# Reshaping a nanobody against a UPF0310 protein

The starting design is a nanobody (VHH) modelled against the loops and helical residues of UPF0310 protein UAY_01321, from Bacilli.

Target sequence: MNYWIGVASKDHVELGVTGGFSQLCHGKSAPLNKMKKGDWLIYYAPKQRLKSKEPCQKFIALGQVLPGDTYSVEMAPGFVPFRKNIDFLKNIKPVPLQAVSDFPLWQEYRSRLRFGHFQIPKELFDFITSGMKEA

Starting nanobody: QVQLVETGGGSVQAGDSLTLSCAASERLSDSFIVGWYRQVPGKEREPVAALFLLSDETNYADSVEGRFTISRDNAKNTMYLRMSSLKPEDTAVYYCAAKRLTSRSGEYDYWGQGTQVTVSS

Residues are numbered sequentially along each chain, not by an antibody scheme. All structures and binding effects here are computed, and would take experiments to confirm.

The nanobody leans mostly on two of its binding loops. In CDR2, F52 rests on the target loop running from M75 to F79, L54 lies against the target helix around H12, and D56 pairs with target K51. In CDR3, the backbone hydrogen-bonds to target R83, while R104 reaches target G19, Y71 and N85.

Each round makes changes to the parent, meaning the best nanobody so far.

## Round 1: L54Y+D56Y

Problem: Binder L54 nestles against target D11, H12, L15 and L50, while binder D56 forms a salt bridge with target K51. What happens when both become tyrosine?

Solution: The pair is predicted to weaken binding, and no reliable pose emerges. Crowding or the missing negative charge could be responsible. The parent stays.

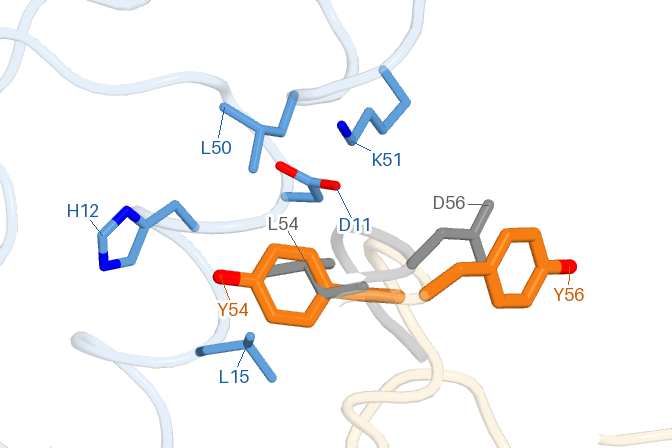
L54Y+D56Y beside target D11, H12, L15, L50 and K51, with old side chains gray, new ones orange and target residues blue. Throughout, dashed lines are the polar contacts of just the one model drawn; the text counts only contacts that most of the models share.

## Round 2: I33V

Problem: In CDR1, binder I33 rests on target M75. How does valine, one carbon smaller, compare?

Solution: I33V is expected to enhance affinity and joins the parent. Valine only grazes target M75, but binder A50 now meets target A76. The smaller side chain may let that target loop settle differently.

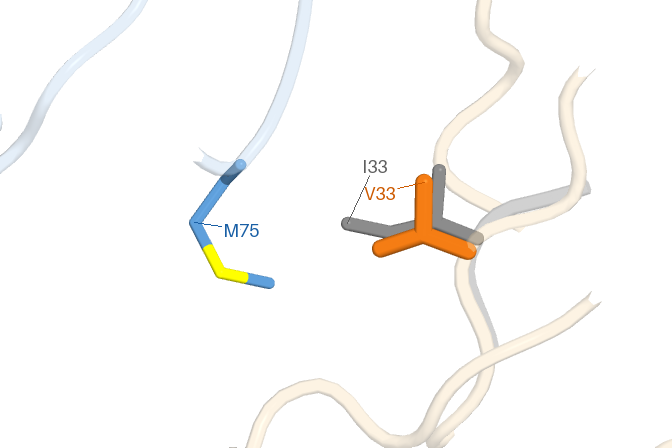
I33V beside target M75.

## Round 3: K99Y+S105V

Problem: Binder K99 lies along target M75 and hydrogen-bonds to the backbone of target E74 and M75. Its CDR3 neighbor S105 skims target V73. What do tyrosine and valine do here?

Solution: Binding is predicted to weaken sharply, so neither is kept. The complex cannot be modelled with confidence. A rigid ring may fit poorly in place of flexible lysine, though S105V could also contribute.

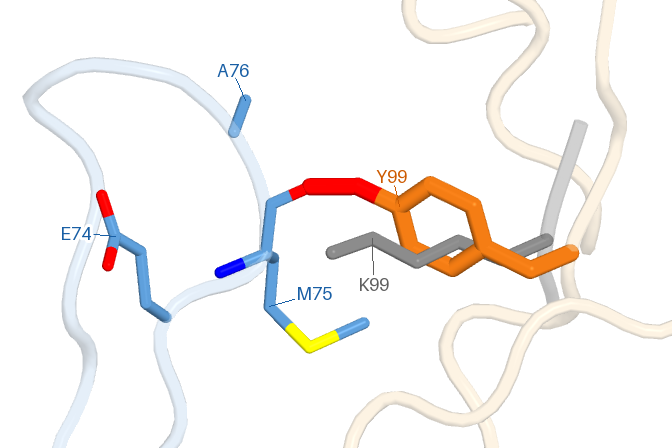
K99Y beside target E74, M75 and A76.

## Round 4: R104F

Problem: Binder R104 hydrogen-bonds to target Y71, N85 and the backbone of G19. How does phenylalanine fare there?

Solution: R104F is expected to reduce affinity greatly and is dropped. No dependable pose results, plausibly because phenylalanine's side chain cannot donate hydrogen bonds to these polar partners.

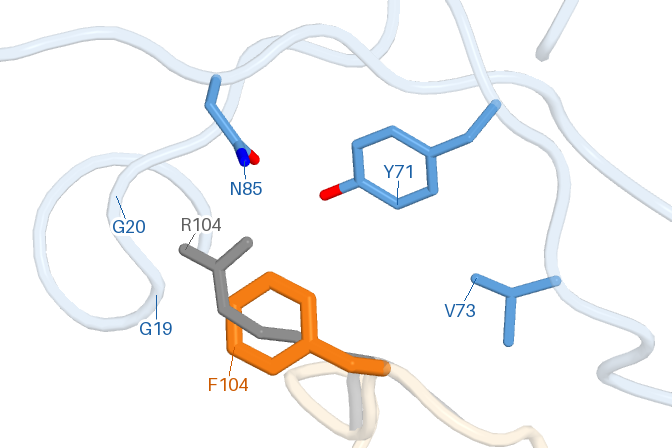
R104F among target G19, G20, Y71, V73 and N85.

## Round 5: L54Q

Problem: Binder L54 touches both polar target residues, D11 and H12, and nonpolar ones, L15 and L50. What does glutamine make of this mixed surface?

Solution: The change is predicted to weaken binding, so leucine stays. Glutamine hydrogen-bonds to target D11 and H12 but leaves both target leucines. Other contacts shift, and binder L53 loses its backbone bond to target K51. The new hydrogen bonds probably fail to repay the lost hydrophobic packing.

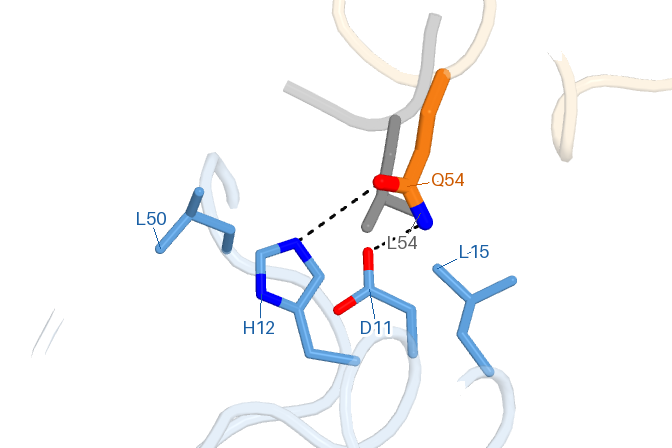
L54Q beside target D11, H12, L15 and L50.

## Round 6: S31V+L54N

Problem: Binder S31, in CDR1, brushes target L15, which binder L54 also covers along with target D11, H12 and L50. What follows from valine and asparagine?

Solution: Together they are expected to reduce affinity markedly, leaving the parent in place. The pose is uncertain. Short, polar asparagine likely sacrifices leucine's packing, but its effect cannot be separated from that of S31V.

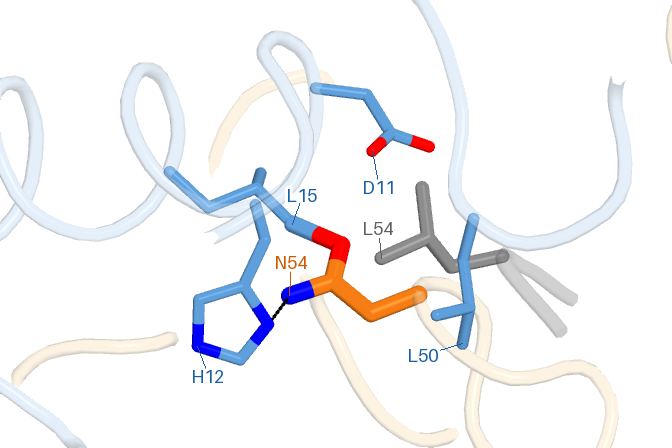
L54N beside target D11, H12, L15 and L50.

## Round 7: K99M+L101M

Problem: In CDR3, K99 engages target E74 and M75, while binder L101 touches target L15 and bonds through its backbone to target R83. What if both become methionine?

Solution: Predicted affinity is about the same, and the parent stands. Binder M99 loses lysine's hydrogen bonds but still lies on target M75. Binder M101 keeps leucine's contacts and also reaches that methionine, so extra packing may offset the loss.

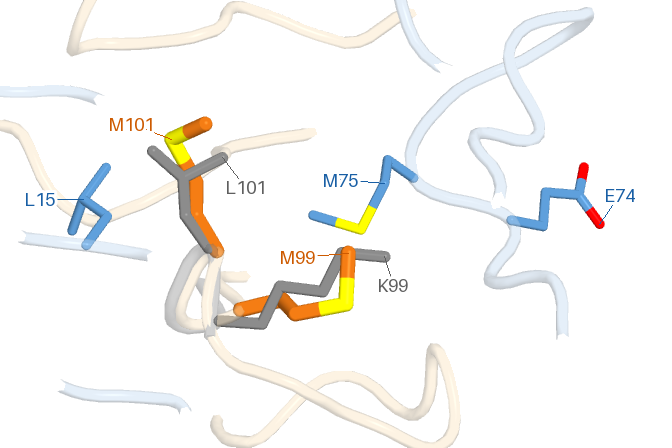
K99M+L101M beside target L15, E74 and M75.

## Round 8: F52I

Problem: Binder F52 spreads its ring across target M75, A76 and F79. How does branched isoleucine compare?

Solution: Binding is expected to hold roughly steady, and the change is not adopted. Isoleucine reaches only target F79, and binder A50 and N59 lose touch with target A76. Binder L101 picks up target M75, perhaps compensating.

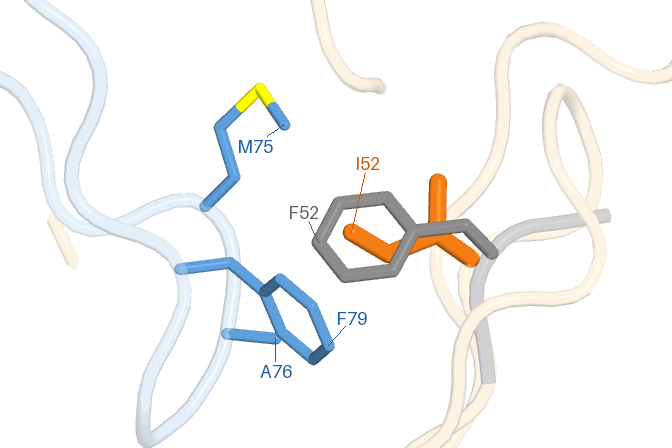
F52I beside target M75, A76 and F79.

## Round 9: D30W

Problem: Binder D30, in CDR1, makes only glancing contact with target K51. What does a large tryptophan bring?

Solution: D30W is predicted to weaken binding and is set aside. The ring settles on target D11 and L15, but binder L53 loses its backbone bond to target K51. That loss, or removing a negative charge near the lysine, may outweigh the added packing.

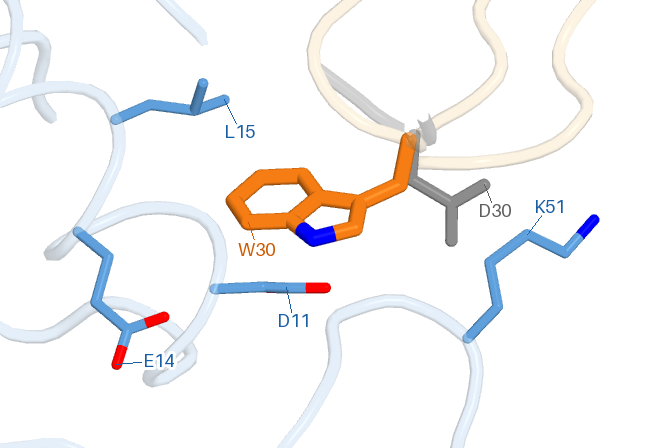
D30W beside target D11, E14, L15 and K51.

## Round 10: F52L+L53T

Problem: Binder F52 covers target M75, A76 and F79, and binder L53 bonds through its backbone to target K51. What happens with leucine and threonine?

Solution: Expected affinity hardly moves, so the parent remains. Threonine preserves the bond, which needs no particular side chain. Leucine retains only target F79, and packing on target A76 fades, but binder V33 closes on target M75 and may make up the difference.

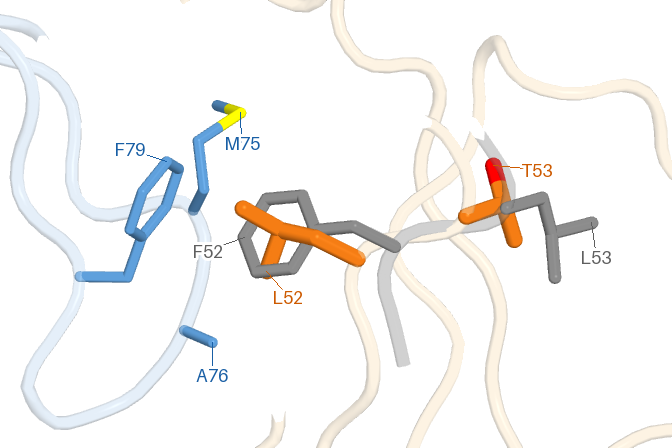
F52L+L53T with target M75, A76 and F79.

## Round 11: R104K+Y108F

Problem: Binder R104 links target G19, Y71 and N85, while Y108, further along CDR3, lightly contacts target M75. How do two conservative changes play out?

Solution: They are expected to reduce affinity and are discarded. Lysine keeps only the bond to target G19, phenylalanine makes no lasting contact, and binder K99 loses its bond to target M75. Positive charge alone probably cannot replace arginine's fan of hydrogen bond donors, although Y108F may share the cost.

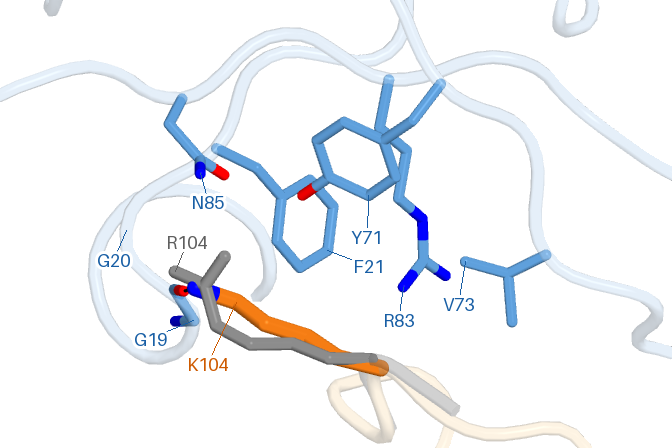
R104K among target residues including G19, Y71, R83 and N85.

## Round 12: F52I+E57R

Problem: Binder F52 sits on target M75, A76 and F79, whereas its CDR2 neighbor E57 has no consistent target partner. What do isoleucine and arginine do together?

Solution: The combination is predicted to weaken binding and goes no further. Both new side chains touch target F79, but isoleucine misses target M75, and binder L54 slips off target L15. Since F52I alone is roughly neutral, the two changes may interfere with each other.

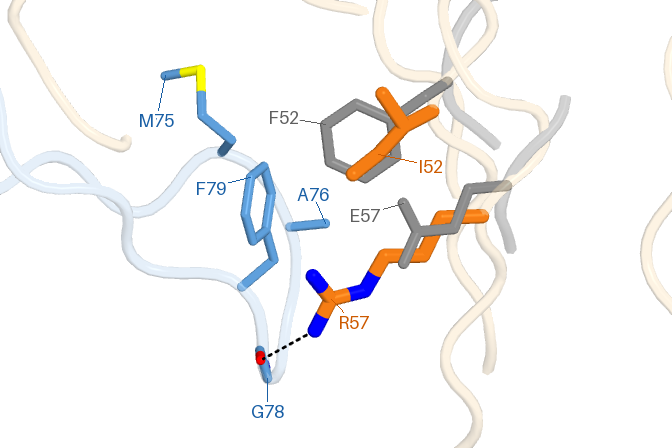
F52I+E57R beside target M75, A76, G78 and F79.

## Round 13: S103F

Problem: In CDR3, binder S103 hydrogen-bonds to target R83 through its backbone. What happens when it carries a phenyl ring?

Solution: This single change is expected to reduce affinity steeply, so serine stays. No trustworthy pose is found. The ring probably crowds the target or distorts the loop that positions the bond.

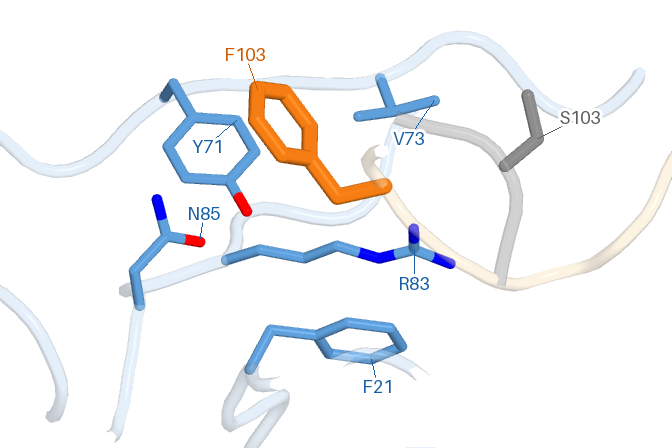
S103F among target F21, Y71, V73, R83 and N85.

## Round 14: D56L+K99D

Problem: Binder D56 pairs with target K51, and binder K99 bonds to the backbone of target E74 and M75. What comes of removing one charge and reversing the other?

Solution: Binding is predicted to weaken severely, with no convincing pose, and the parent is retained. Leucine cannot form a salt bridge, and aspartate cannot donate hydrogen bonds to backbone carbonyls. Either loss could contribute.

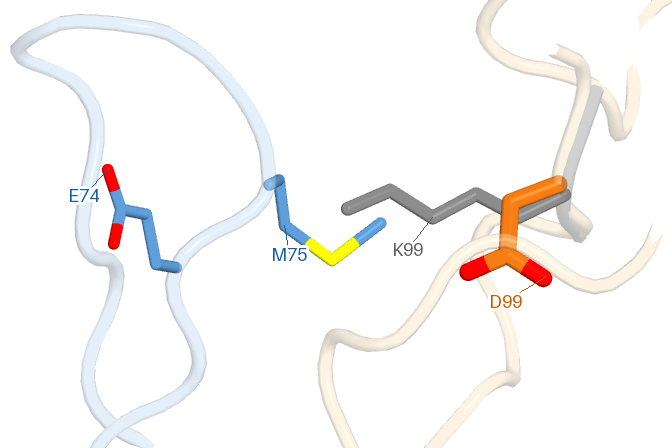
K99D beside target E74 and M75.

## Round 15: E57R+S105T

Problem: Binder E57 lacks a steady target contact, and binder S105 just reaches target V73. How do arginine and threonine fare, with binder F52 in place?

Solution: The pair is predicted to strengthen binding, and both changes enter the parent. Arginine lies against target F79, threonine still only skims target V73, and binder K99 gives up its bond to target E74. Arginine's flat, charged tip suits aromatic rings and may explain the gain, though neither change is tested alone.

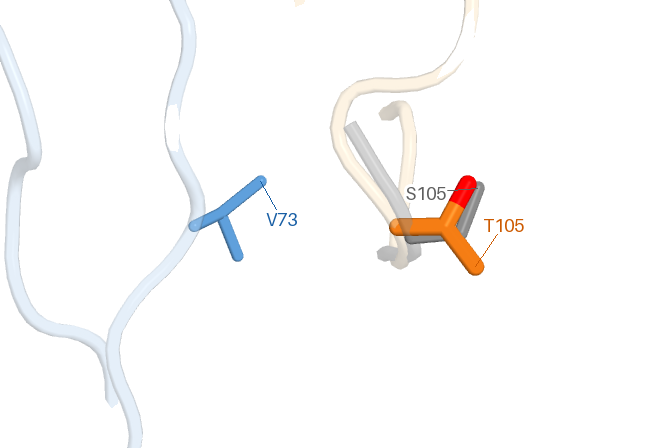
S105T beside target V73.

## Round 16: F52Y+L54Q

Problem: In this parent, binder F52 contacts target M75, A76 and F79, and binder L54 contacts target D11, H12 and L15. What if both become more polar?

Solution: These changes are expected to reduce affinity drastically and are left behind. The pose is unresolved. L54Q is already unfavorable alone in an earlier parent, and tyrosine may add to the cost by pushing a hydroxyl into a nonpolar patch.

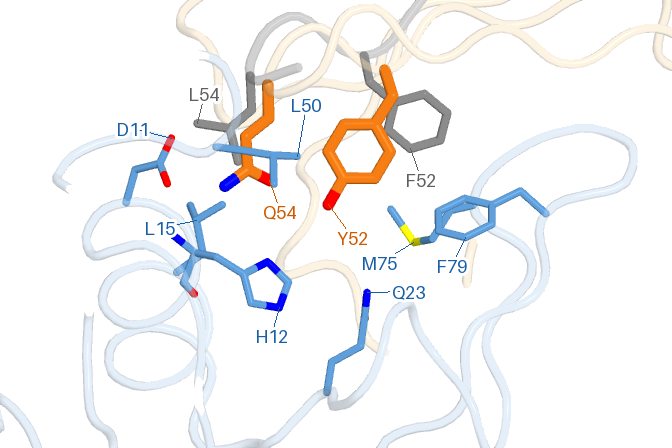
F52Y+L54Q with target residues including D11, H12, L15, M75 and F79.

## Round 17: S29D+L101Y

Problem: Binder S29, in CDR1, has no regular target partner. Binder L101 touches target L15 and bonds through its backbone to target R83. What do aspartate and tyrosine do?

Solution: The pair is expected to enhance affinity and is carried forward. Tyrosine keeps leucine's contacts, leans on target H12 and hydrogen-bonds to target H12 and Q23. Binder D30 gains a salt bridge to target K51, though it also nears the like-charged target D11. Binder D29 makes no steady contact, so tyrosine seems the likelier contributor, but an indirect effect on CDR1 remains possible.

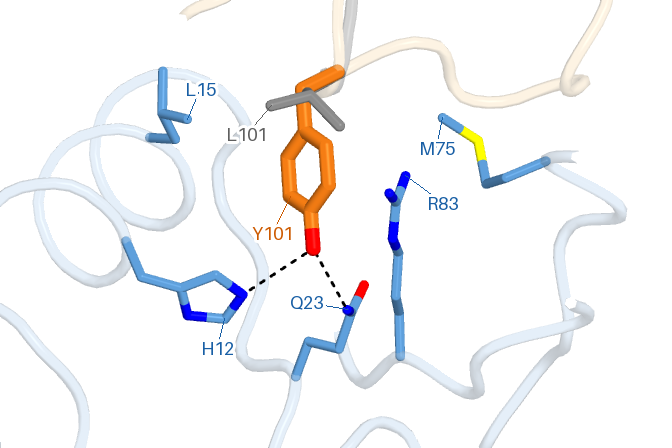
L101Y among target H12, L15, Q23, M75 and R83.

## The resulting nanobody

The best design carries S29D+I33V+E57R+L101Y+S105T. Its interface is modelled with confidence, and the changes together are predicted to strengthen binding greatly over the start.

Final nanobody: QVQLVETGGGSVQAGDSLTLSCAASERLDDSFVVGWYRQVPGKEREPVAALFLLSDRTNYADSVEGRFTISRDNAKNTMYLRMSSLKPEDTAVYYCAAKRYTSRTGEYDYWGQGTQVTVSS

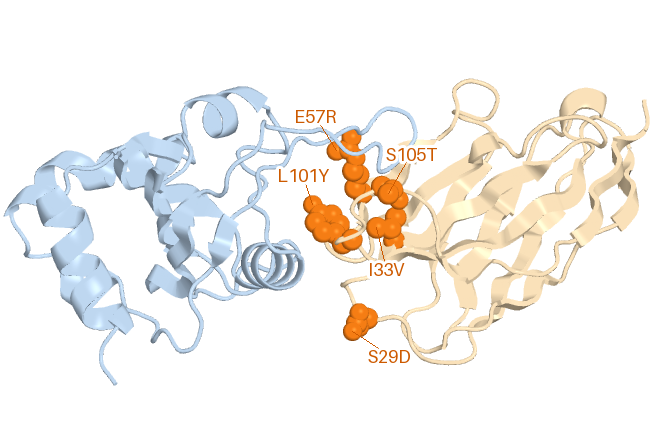
The final complex, with the target pale blue, the binder pale orange and side chains that differ from the start as orange spheres.

## What this target wants from a binder

Around the target's H12 and L15, the predictions favor keeping hydrophobic packing and adding hydrogen bonds on top of it, with leucine at binder position 54 and tyrosine at 101. Nearby, aspartates at binder positions 30 and 56 complement target K51.

Along the target loop from M75 to F79, they favor a nonpolar residue at binder position 52, preferably phenylalanine when arginine occupies 57. Valine is preferred to isoleucine at 33, and position 99 appears to suit a long, flexible chain such as lysine or methionine.

In CDR3, they favor a small residue at 103, where the backbone meets target R83, and arginine at 104 to reach target Y71 and N85. The designs predicted to bind less well suggest avoiding bulky rings at binder positions 30, 99, 103 and 104, polar replacements at 54 and, on the evidence of paired changes only, an acid at 99 or the loss of one at 56.